# Designing a minibinder against FabZ

A tryptophan, with its broad ring and hydrogen-bonding nitrogen, is the most distinctive residue of this site on FabZ, the 3-hydroxyacyl-[acyl-carrier-protein] dehydratase from Burkholderiales. All structures and binding effects described here are computed, not measured.

Target sequence: MNEPAVHLTRRVAHDHPAFAGHFPGQPLWPGVLLLAEVMEALQAAPALAARLGERPTLAQAKFLAPVGPGDTLVVLLYDEPRGLRFELRRGEVLAASGLLLPEAAA

Starting binder, 80 residues: NLGLKFKDDKEAYAYVANQADILLPEYSDKIKLQALELLLEVAKEKLDPKDEDDKKLIRAIKFLIEQAEKKVKEEEEKAQ

Structure prediction before any mutation:
């Protein structure tokens, strides 16, 4: 039972600067682009977006492979009981994954 | 590179704002805000809270989020 709620393909603009990670396995600035792509893709699943709210929290984020200008990304969002699991793939390579949780009440 | 170095908070903010302008220009103001908020969570987890340059970077991200919040609020008021 692994059908994604969202399956989109996006091209990374060729003029984005590349950042070498200052942190092993998780470059800060390329990560923000990937997180923006996740939030953009979430708009295609309004019910899931409503469950998460406007300020979801990030439970797990792994940035596993570099993504650069001109790459084609596959964005996969899975609706799970705890929240949204996301994957971003560059071909067969998992470039990023993580879990977004609904904003905590307190 | 051992990491980013900043002379002061103004330099750190200029850097962060420029990176956001380069990386996020095609997203709506709401998406930009959400992405920056998630970036702050990553930064707080990965950066050293005792490092002076990392502290400037975190403060700069927080300030950019505040500006983005104002922009989203202004857009919502215009839509009413």
């Amino acid at each position: 039972m692994n059908e994604p709620a969202v399956h989109l393909t996006r091209r990374v603009a060729h003029d984005h600067p590349a950042f070498a990670g200052h942190f092993p396995g998780q470059p800060l600035w390329p990560g923000v682009l990937l997180l923006a792509e996740v939030m953009e893709a979430l708009q295609a699943a309004p019910a899931l977006a409503a469950r998460l709210g406007e300020r979801p929290t990030l439970a797990q984020a792994k940035f596993l492979a570099p993504v650069g200008p001109g790459d084609t990304l596959v964005v996969l969002l899975y609706d799970e009981p705890r929240g949204l699991r996301f994957e971003l793939r560059r071909g067969e390579v998992l470039a990023a994954s993580g879990l977004l949780l609904p904003e905590a009440a307190a | 590179n051992l990491g980013l170095k900043f002379k002061d908070d103004k330099e750190a903010y200029a850097y962060v704002a420029n990176q956001a302008d380069i990386l996020l220009p095609e997203y709506s103001d709401k998406i930009k805000l959400q992405a920056l908020e998630l970036l702050l969570e990553v930064a707080k987890e990965k950066l050293d809270p005792k490092d002076e340059d990392d502290k400037k970077l975190i403060r700069a991200i927080k300030f950019l989020i505040e500006q983005a919040e104002k922009k989203v609020k202004e857009e919502e008021e215009k839509a009413q």

The binder meets the surface around target Trp29 mainly through its first two helices. Each step alters the current lead, the best design so far, and is compared with it.

## Step 1

What happens on changing binder asparagine 1 to serine, glutamine 19 to tryptophan and glutamate 41 to isoleucine?

Prediction: The modelled interaction holds about level, so the changes are dropped. Position 1 makes no lasting contact either way. Trp19 keeps the contact with target Trp29 and adds target Phe23. Ile41 still touches target Thr57 and Leu58 but loses the hydrogen bond to the latter's backbone. Gain and loss may cancel.

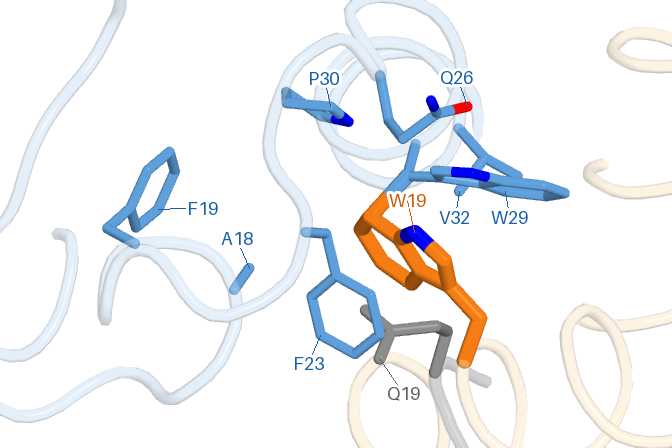
Glutamine 19 (gray) to tryptophan (orange), with target residues including Phe23 and Trp29 in blue. Each close-up shows one of several predicted models, with close polar atoms joined by dashes; some don't hold up in repeat predictions, and the text doesn't count them.

## Step 2

How does glutamate 37 to valine, in the binder's second helix, fare?

Prediction: Modelled binding hardly moves, and the current lead stays. The salt bridge to target Arg55 disappears, while binder Glu69 comes to rest against that arginine, perhaps compensating.

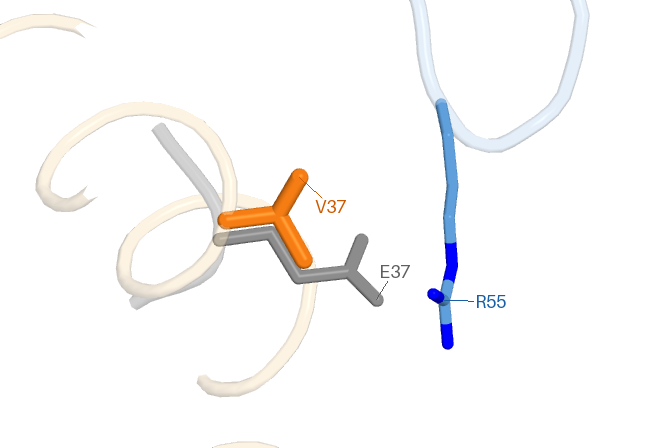
Glutamate 37 to valine, beside target Arg55.

## Step 3

What does isoleucine 22 to phenylalanine do in the binder's first helix?

Prediction: The modelled interaction gets much weaker. Ile22, which is retained, lies against target Pro17. The variant has no reliable placement, possibly because a rigid ring needs more room than this target loop allows.

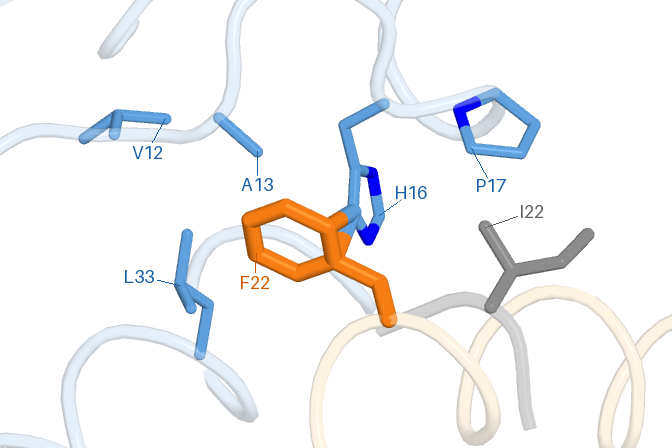
Isoleucine 22 to phenylalanine, near target His16 and Pro17.

## Step 4

What about tyrosine 27 to valine, in the loop joining those helices?

Prediction: Modelled binding weakens sharply, so tyrosine stays. It covers target Leu33, Ala36, Glu37 and Glu40, and hydrogen-bonds to that Glu37. Valine has neither the reach nor the hydroxyl, which may be why no dependable complex emerges.

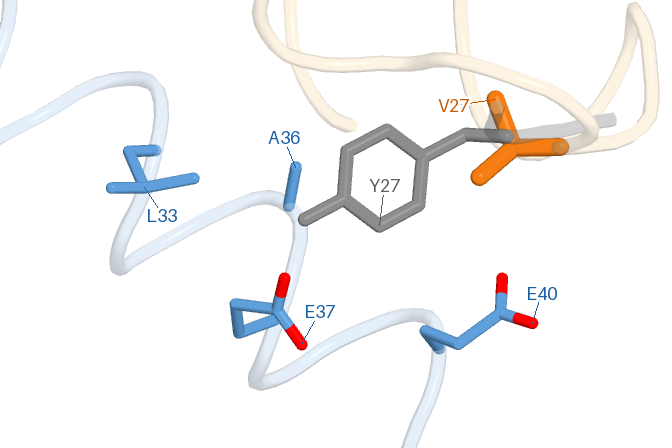
Tyrosine 27 to valine, with target Leu33, Ala36, Glu37 and Glu40.

## Step 5

What follows from binder tyrosine 15 to methionine, leucine 23 to lysine and alanine 35 to leucine?

Prediction: A far weaker modelled interaction rules this set out. Originally, Tyr15 hydrogen-bonds to target Trp29, Leu23 touches target His16, Trp29 and Val32, and Ala35 meets target Ala36. The variant's placement is uncertain. A lost bond, buried charge or crowding could each contribute.

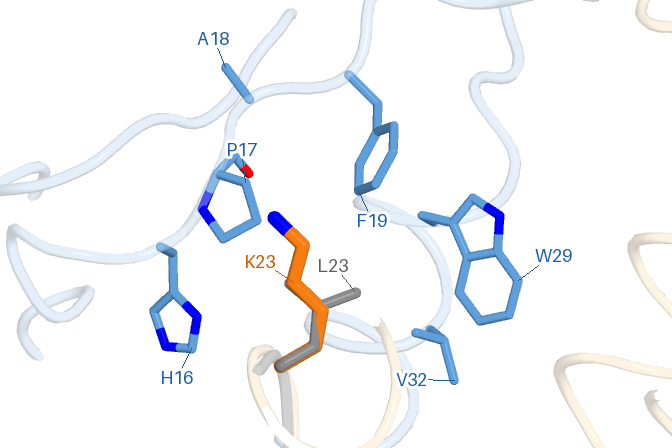
Leucine 23 to lysine, overlaid on the current lead's pose near target Trp29 and Val32.

## Step 6

How does the binder respond to glutamine 34 to methionine?

Prediction: Its modelled interaction becomes much weaker, and glutamine remains. Gln34 touches target Met39 and hydrogen-bonds to the backbone of target Glu54. Methionine touches both, plus target Pro56, but lacks that bond, and binder Glu41 loses contact with target Thr57. This spot may prefer an amide to extra nonpolar contact.

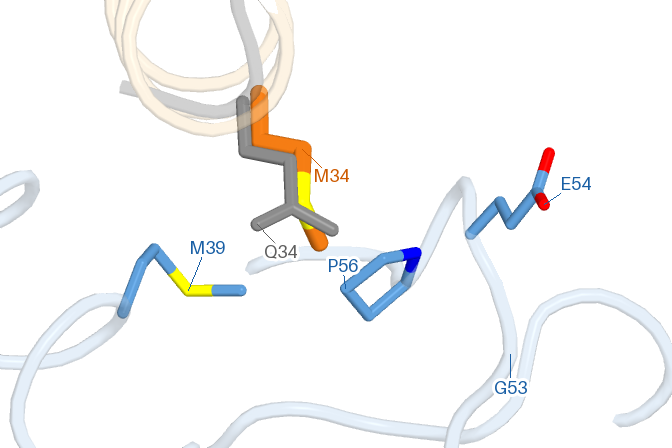
Glutamine 34 to methionine, among target Met39, Glu54 and Pro56.

## Step 7

What comes of isoleucine 31 to asparagine, in the binder's second helix?

Prediction: Modelled binding is far weaker, and the change is discarded. Ile31 sits against target Ala36 and Met39. Asparagine finds no lasting partner and the binder docks differently, suggesting that this patch needs a hydrophobic side chain.

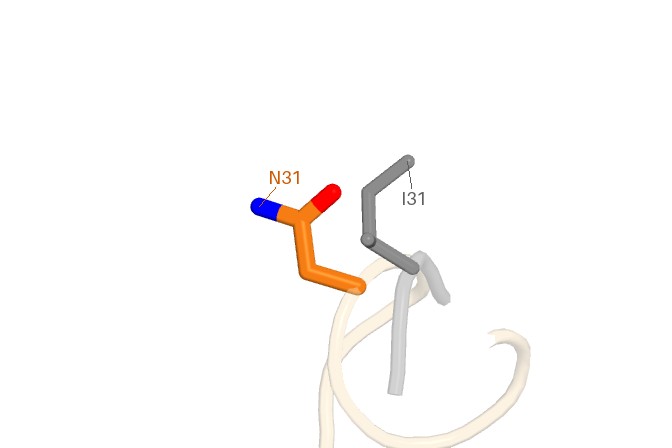
Isoleucine 31 to asparagine, with the two binders superimposed.

## Step 8

What is the effect of proline 25 to alanine, in a binder loop?

Prediction: The modelled interaction gets stronger, making this the current lead. Neither residue consistently touches the target, so contacts do not explain the gain. Removing proline's ring may let the backbone settle more comfortably.

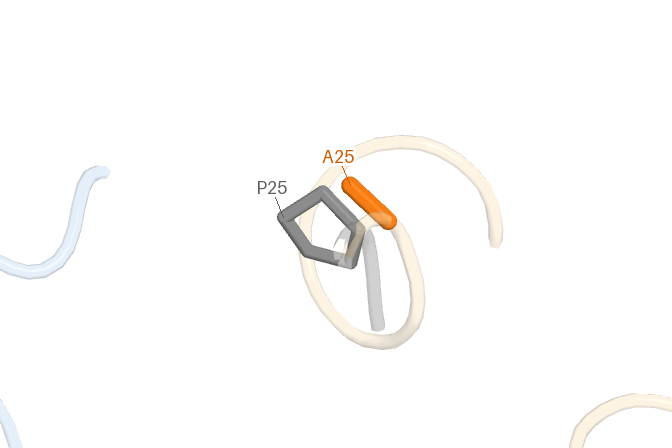
Proline 25 to alanine, shown within the binder.

## Step 9

Where does binder isoleucine 31 to aspartate take the design?

Prediction: The modelled interaction weakens, so isoleucine stays. Its contacts with target Ala36 and Met39 vanish and the binder sits differently. Like asparagine, aspartate seems too polar for this patch.

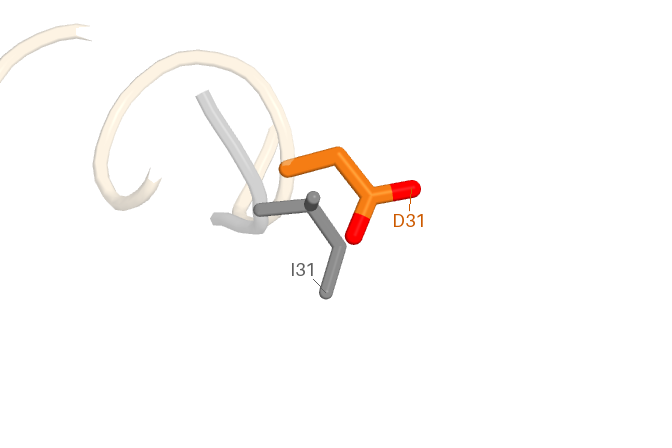
Isoleucine 31 to aspartate, with the two binders superimposed.

## Step 10

How does leucine 24 to phenylalanine, in the binder's first helix, compare?

Prediction: Modelled binding gets weaker, and leucine is kept. Leu24 touches target Val32, while phenylalanine also reaches target Ala36. Despite the added contact, the ring may be too bulky to sit well against this target helix.

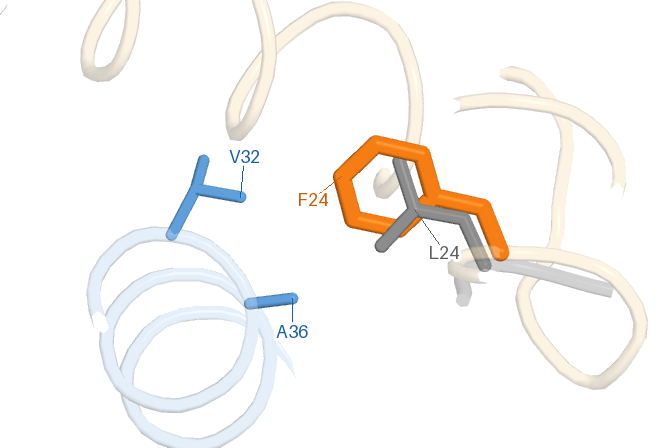
Leucine 24 to phenylalanine, beside target Val32 and Ala36.

## Step 11

And binder leucine 24 to tryptophan?

Prediction: The modelled interaction is much weaker, and the current lead stands. Where leucine rests on target Val32, tryptophan yields no trustworthy arrangement. Both aromatic substitutions suggest limited space.

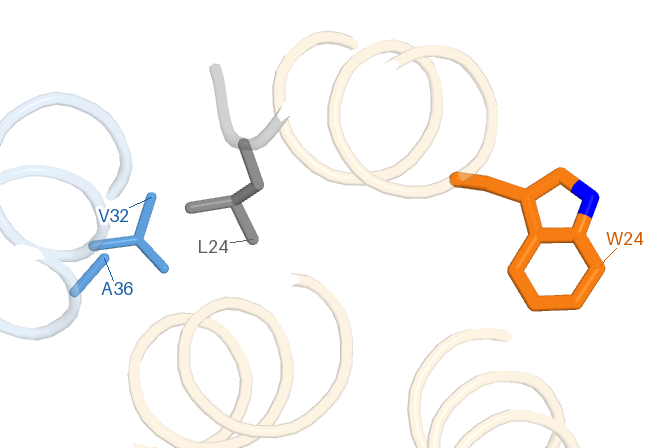
Leucine 24 to tryptophan, overlaid on the current lead's pose by target Val32 and Ala36.

## Step 12

What results from binder glutamine 34 to lysine?

Prediction: Modelled binding weakens greatly, so lysine is dropped. The contact with target Met39 and the bond to target Glu54 both go, and the binder relocates. A long, charged side chain appears to be a poor substitute for the neutral amide.

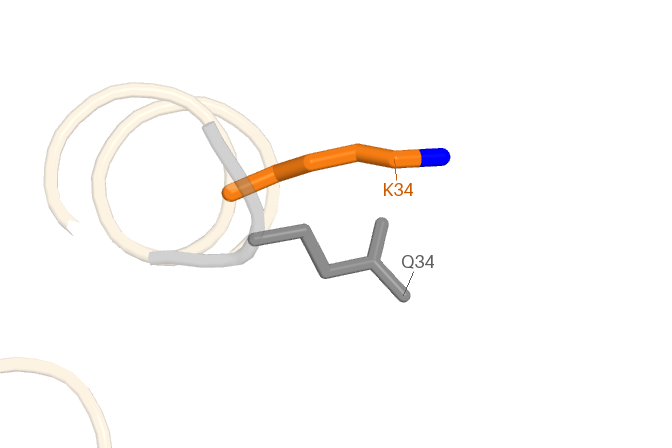
Glutamine 34 to lysine, with the two binders superimposed.

## Step 13

What do binder tyrosine 15 to glycine, glutamine 19 to serine and glutamine 34 to asparagine do together?

Prediction: They weaken the modelled interaction and are set aside. Asn34 preserves glutamine's contacts, but Gly15 and Ser19 leave target Trp29 and only graze target His22. The binder shifts, its Val16 and Leu23 also lose that tryptophan, and its Glu26 pairs with target Arg10 while approaching the like-charged target Glu37. Uncovering the tryptophan is a plausible cause, though no change is isolated.

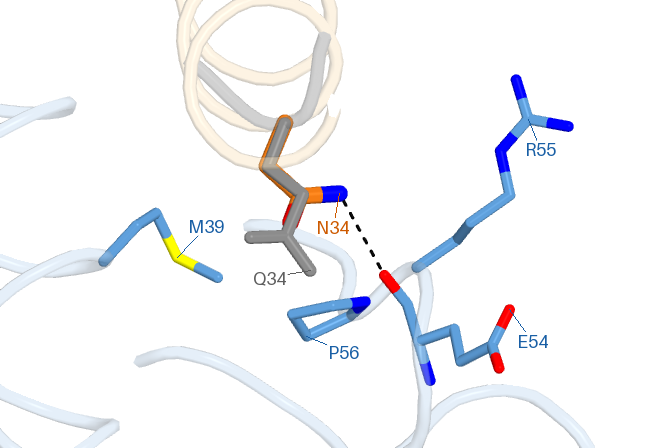
Glutamine 34 to asparagine, near target Met39 and Glu54.

## Step 14

How do binder leucine 4 to phenylalanine, leucine 39 to methionine and glutamate 69 to histidine fare?

Prediction: The modelled interaction is essentially unchanged, and none is adopted. Leu4 only brushes target Gln26, whereas Phe4 lies against target Gln26, Leu28 and Trp29. Binder Met39 keeps leucine's contacts with target Leu28, Trp29 and Val32. His69 gives up a salt bridge to target Arg55, perhaps offsetting the added packing.

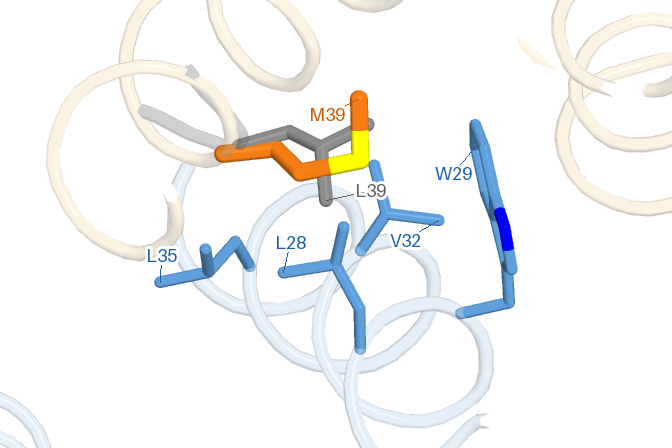
Leucine 39 to methionine, among target Leu28, Trp29, Val32 and Leu35.

## Step 15

What happens with binder leucine 23 to isoleucine, leucine 24 to methionine and glutamate 41 to serine?

Prediction: Much weaker modelled binding leaves the current lead in place. Both leucines touch target Val32, Leu23 also meets target Ala18 and Trp29, and Glu41 bonds to the backbone of target Leu58. Serine may be too short for that bond, but the variant cannot be placed reliably, so the cause remains open.

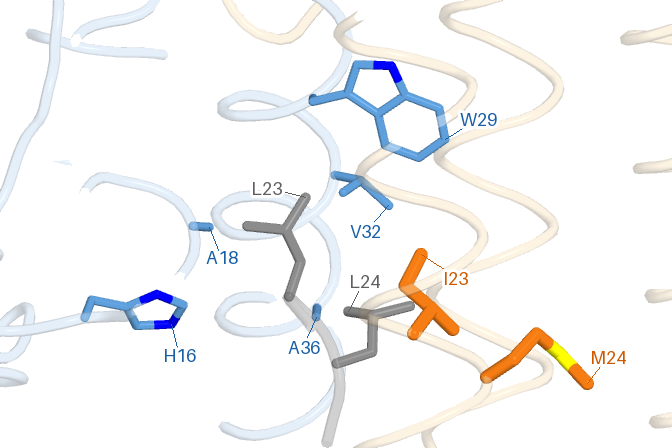
Leucine 23 to isoleucine and leucine 24 to methionine, overlaid on the current lead's pose near target Trp29 and Val32.

## Step 16

What happens with binder leucine 23 to asparagine, glutamate 37 to arginine and glutamate 41 to glutamine?

Prediction: The modelled interaction grows stronger, and all three enter the current lead. Asn23 still touches target Trp29 and Val32, though no longer target Ala18. Gln41 keeps the bond to the target backbone at Leu58 and adds one at Pro56, plausibly because an amide both donates and accepts hydrogen bonds. Arg37 lies against target Arg55, replacing a salt bridge with neighboring like charges.

Elsewhere, binder Ile31 gains contact with target Glu40 as binder Tyr27 loses it, and binder Leu38 reaches target Leu58. Binder Lys30 and Gln34 lose their polar links to target Glu54. No single change can claim the net gain.

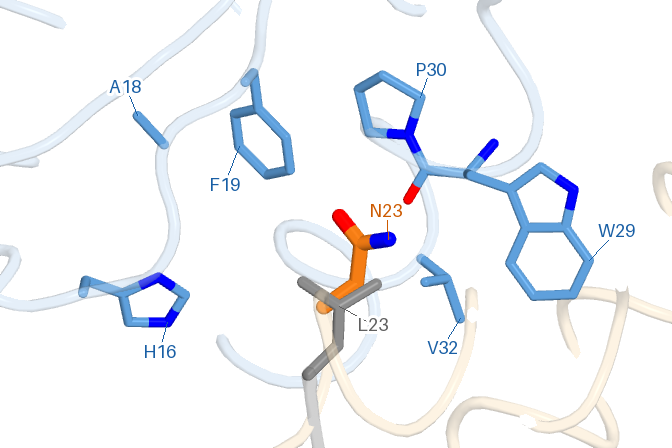
Leucine 23 to asparagine, near target Trp29 and Val32.

## Step 17

What does binder tyrosine 15 to phenylalanine do?

Prediction: Modelled binding stays much the same, so tyrosine remains. Phenylalanine loses the hydrogen bond to target Trp29 but still rests against it, while binder Gln41 adds packing with target Leu58. The ring seems to matter more than the hydroxyl.

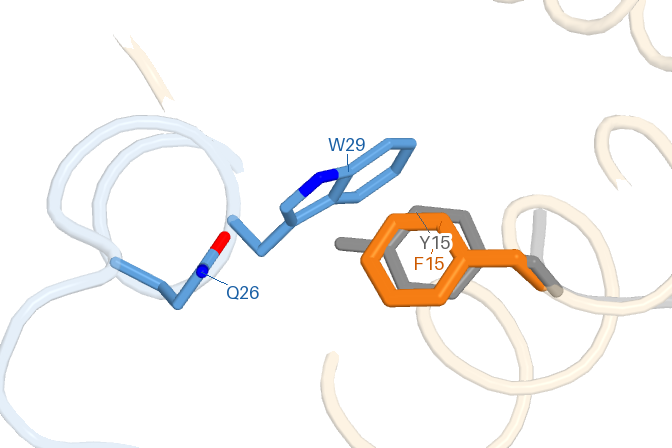
Tyrosine 15 to phenylalanine, beside target Gln26 and Trp29.

## What this target wants from a binder

The best design overall comes from step 16. It carries proline 25 to alanine, leucine 23 to asparagine, glutamate 37 to arginine and glutamate 41 to glutamine. Its interface is confidently predicted, with stronger modelled binding than at the start.

Final sequence: NLGLKFKDDKEAYAYVANQADINLAEYSDKIKLQALRLLLQVAKEKLDPKDEDDKKLIRAIKFLIEQAEKKVKEEEEKAQ

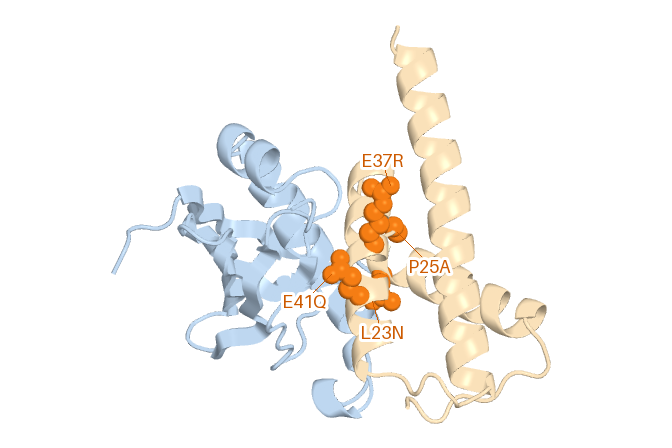
The final complex, with the target pale blue, the binder pale orange and the changed side chains as orange spheres.

The predictions favor surrounding target Trp29 with an aromatic ring at binder position 15, supported by positions 16, 19, 23 and 39. Along the same target helix, they favor the binder's Leu24, Tyr27 and hydrophobic Ile31, with its Leu38 against neighboring nonpolar residues. Isoleucine is preferred to phenylalanine at binder position 22, alanine to proline at 25, and glutamine to methionine or lysine at 34. Binder Asn23, Arg37 and Gln41 are favored as a set, with the glutamine bonding to the target backbone.

The predictions argue against aromatic bulk at binder positions 22 and 24, shrinking 27 to valine, polar side chains at 31, and combinations that uncover the target's tryptophan. Extra contacts alone do not ensure stronger modelled binding.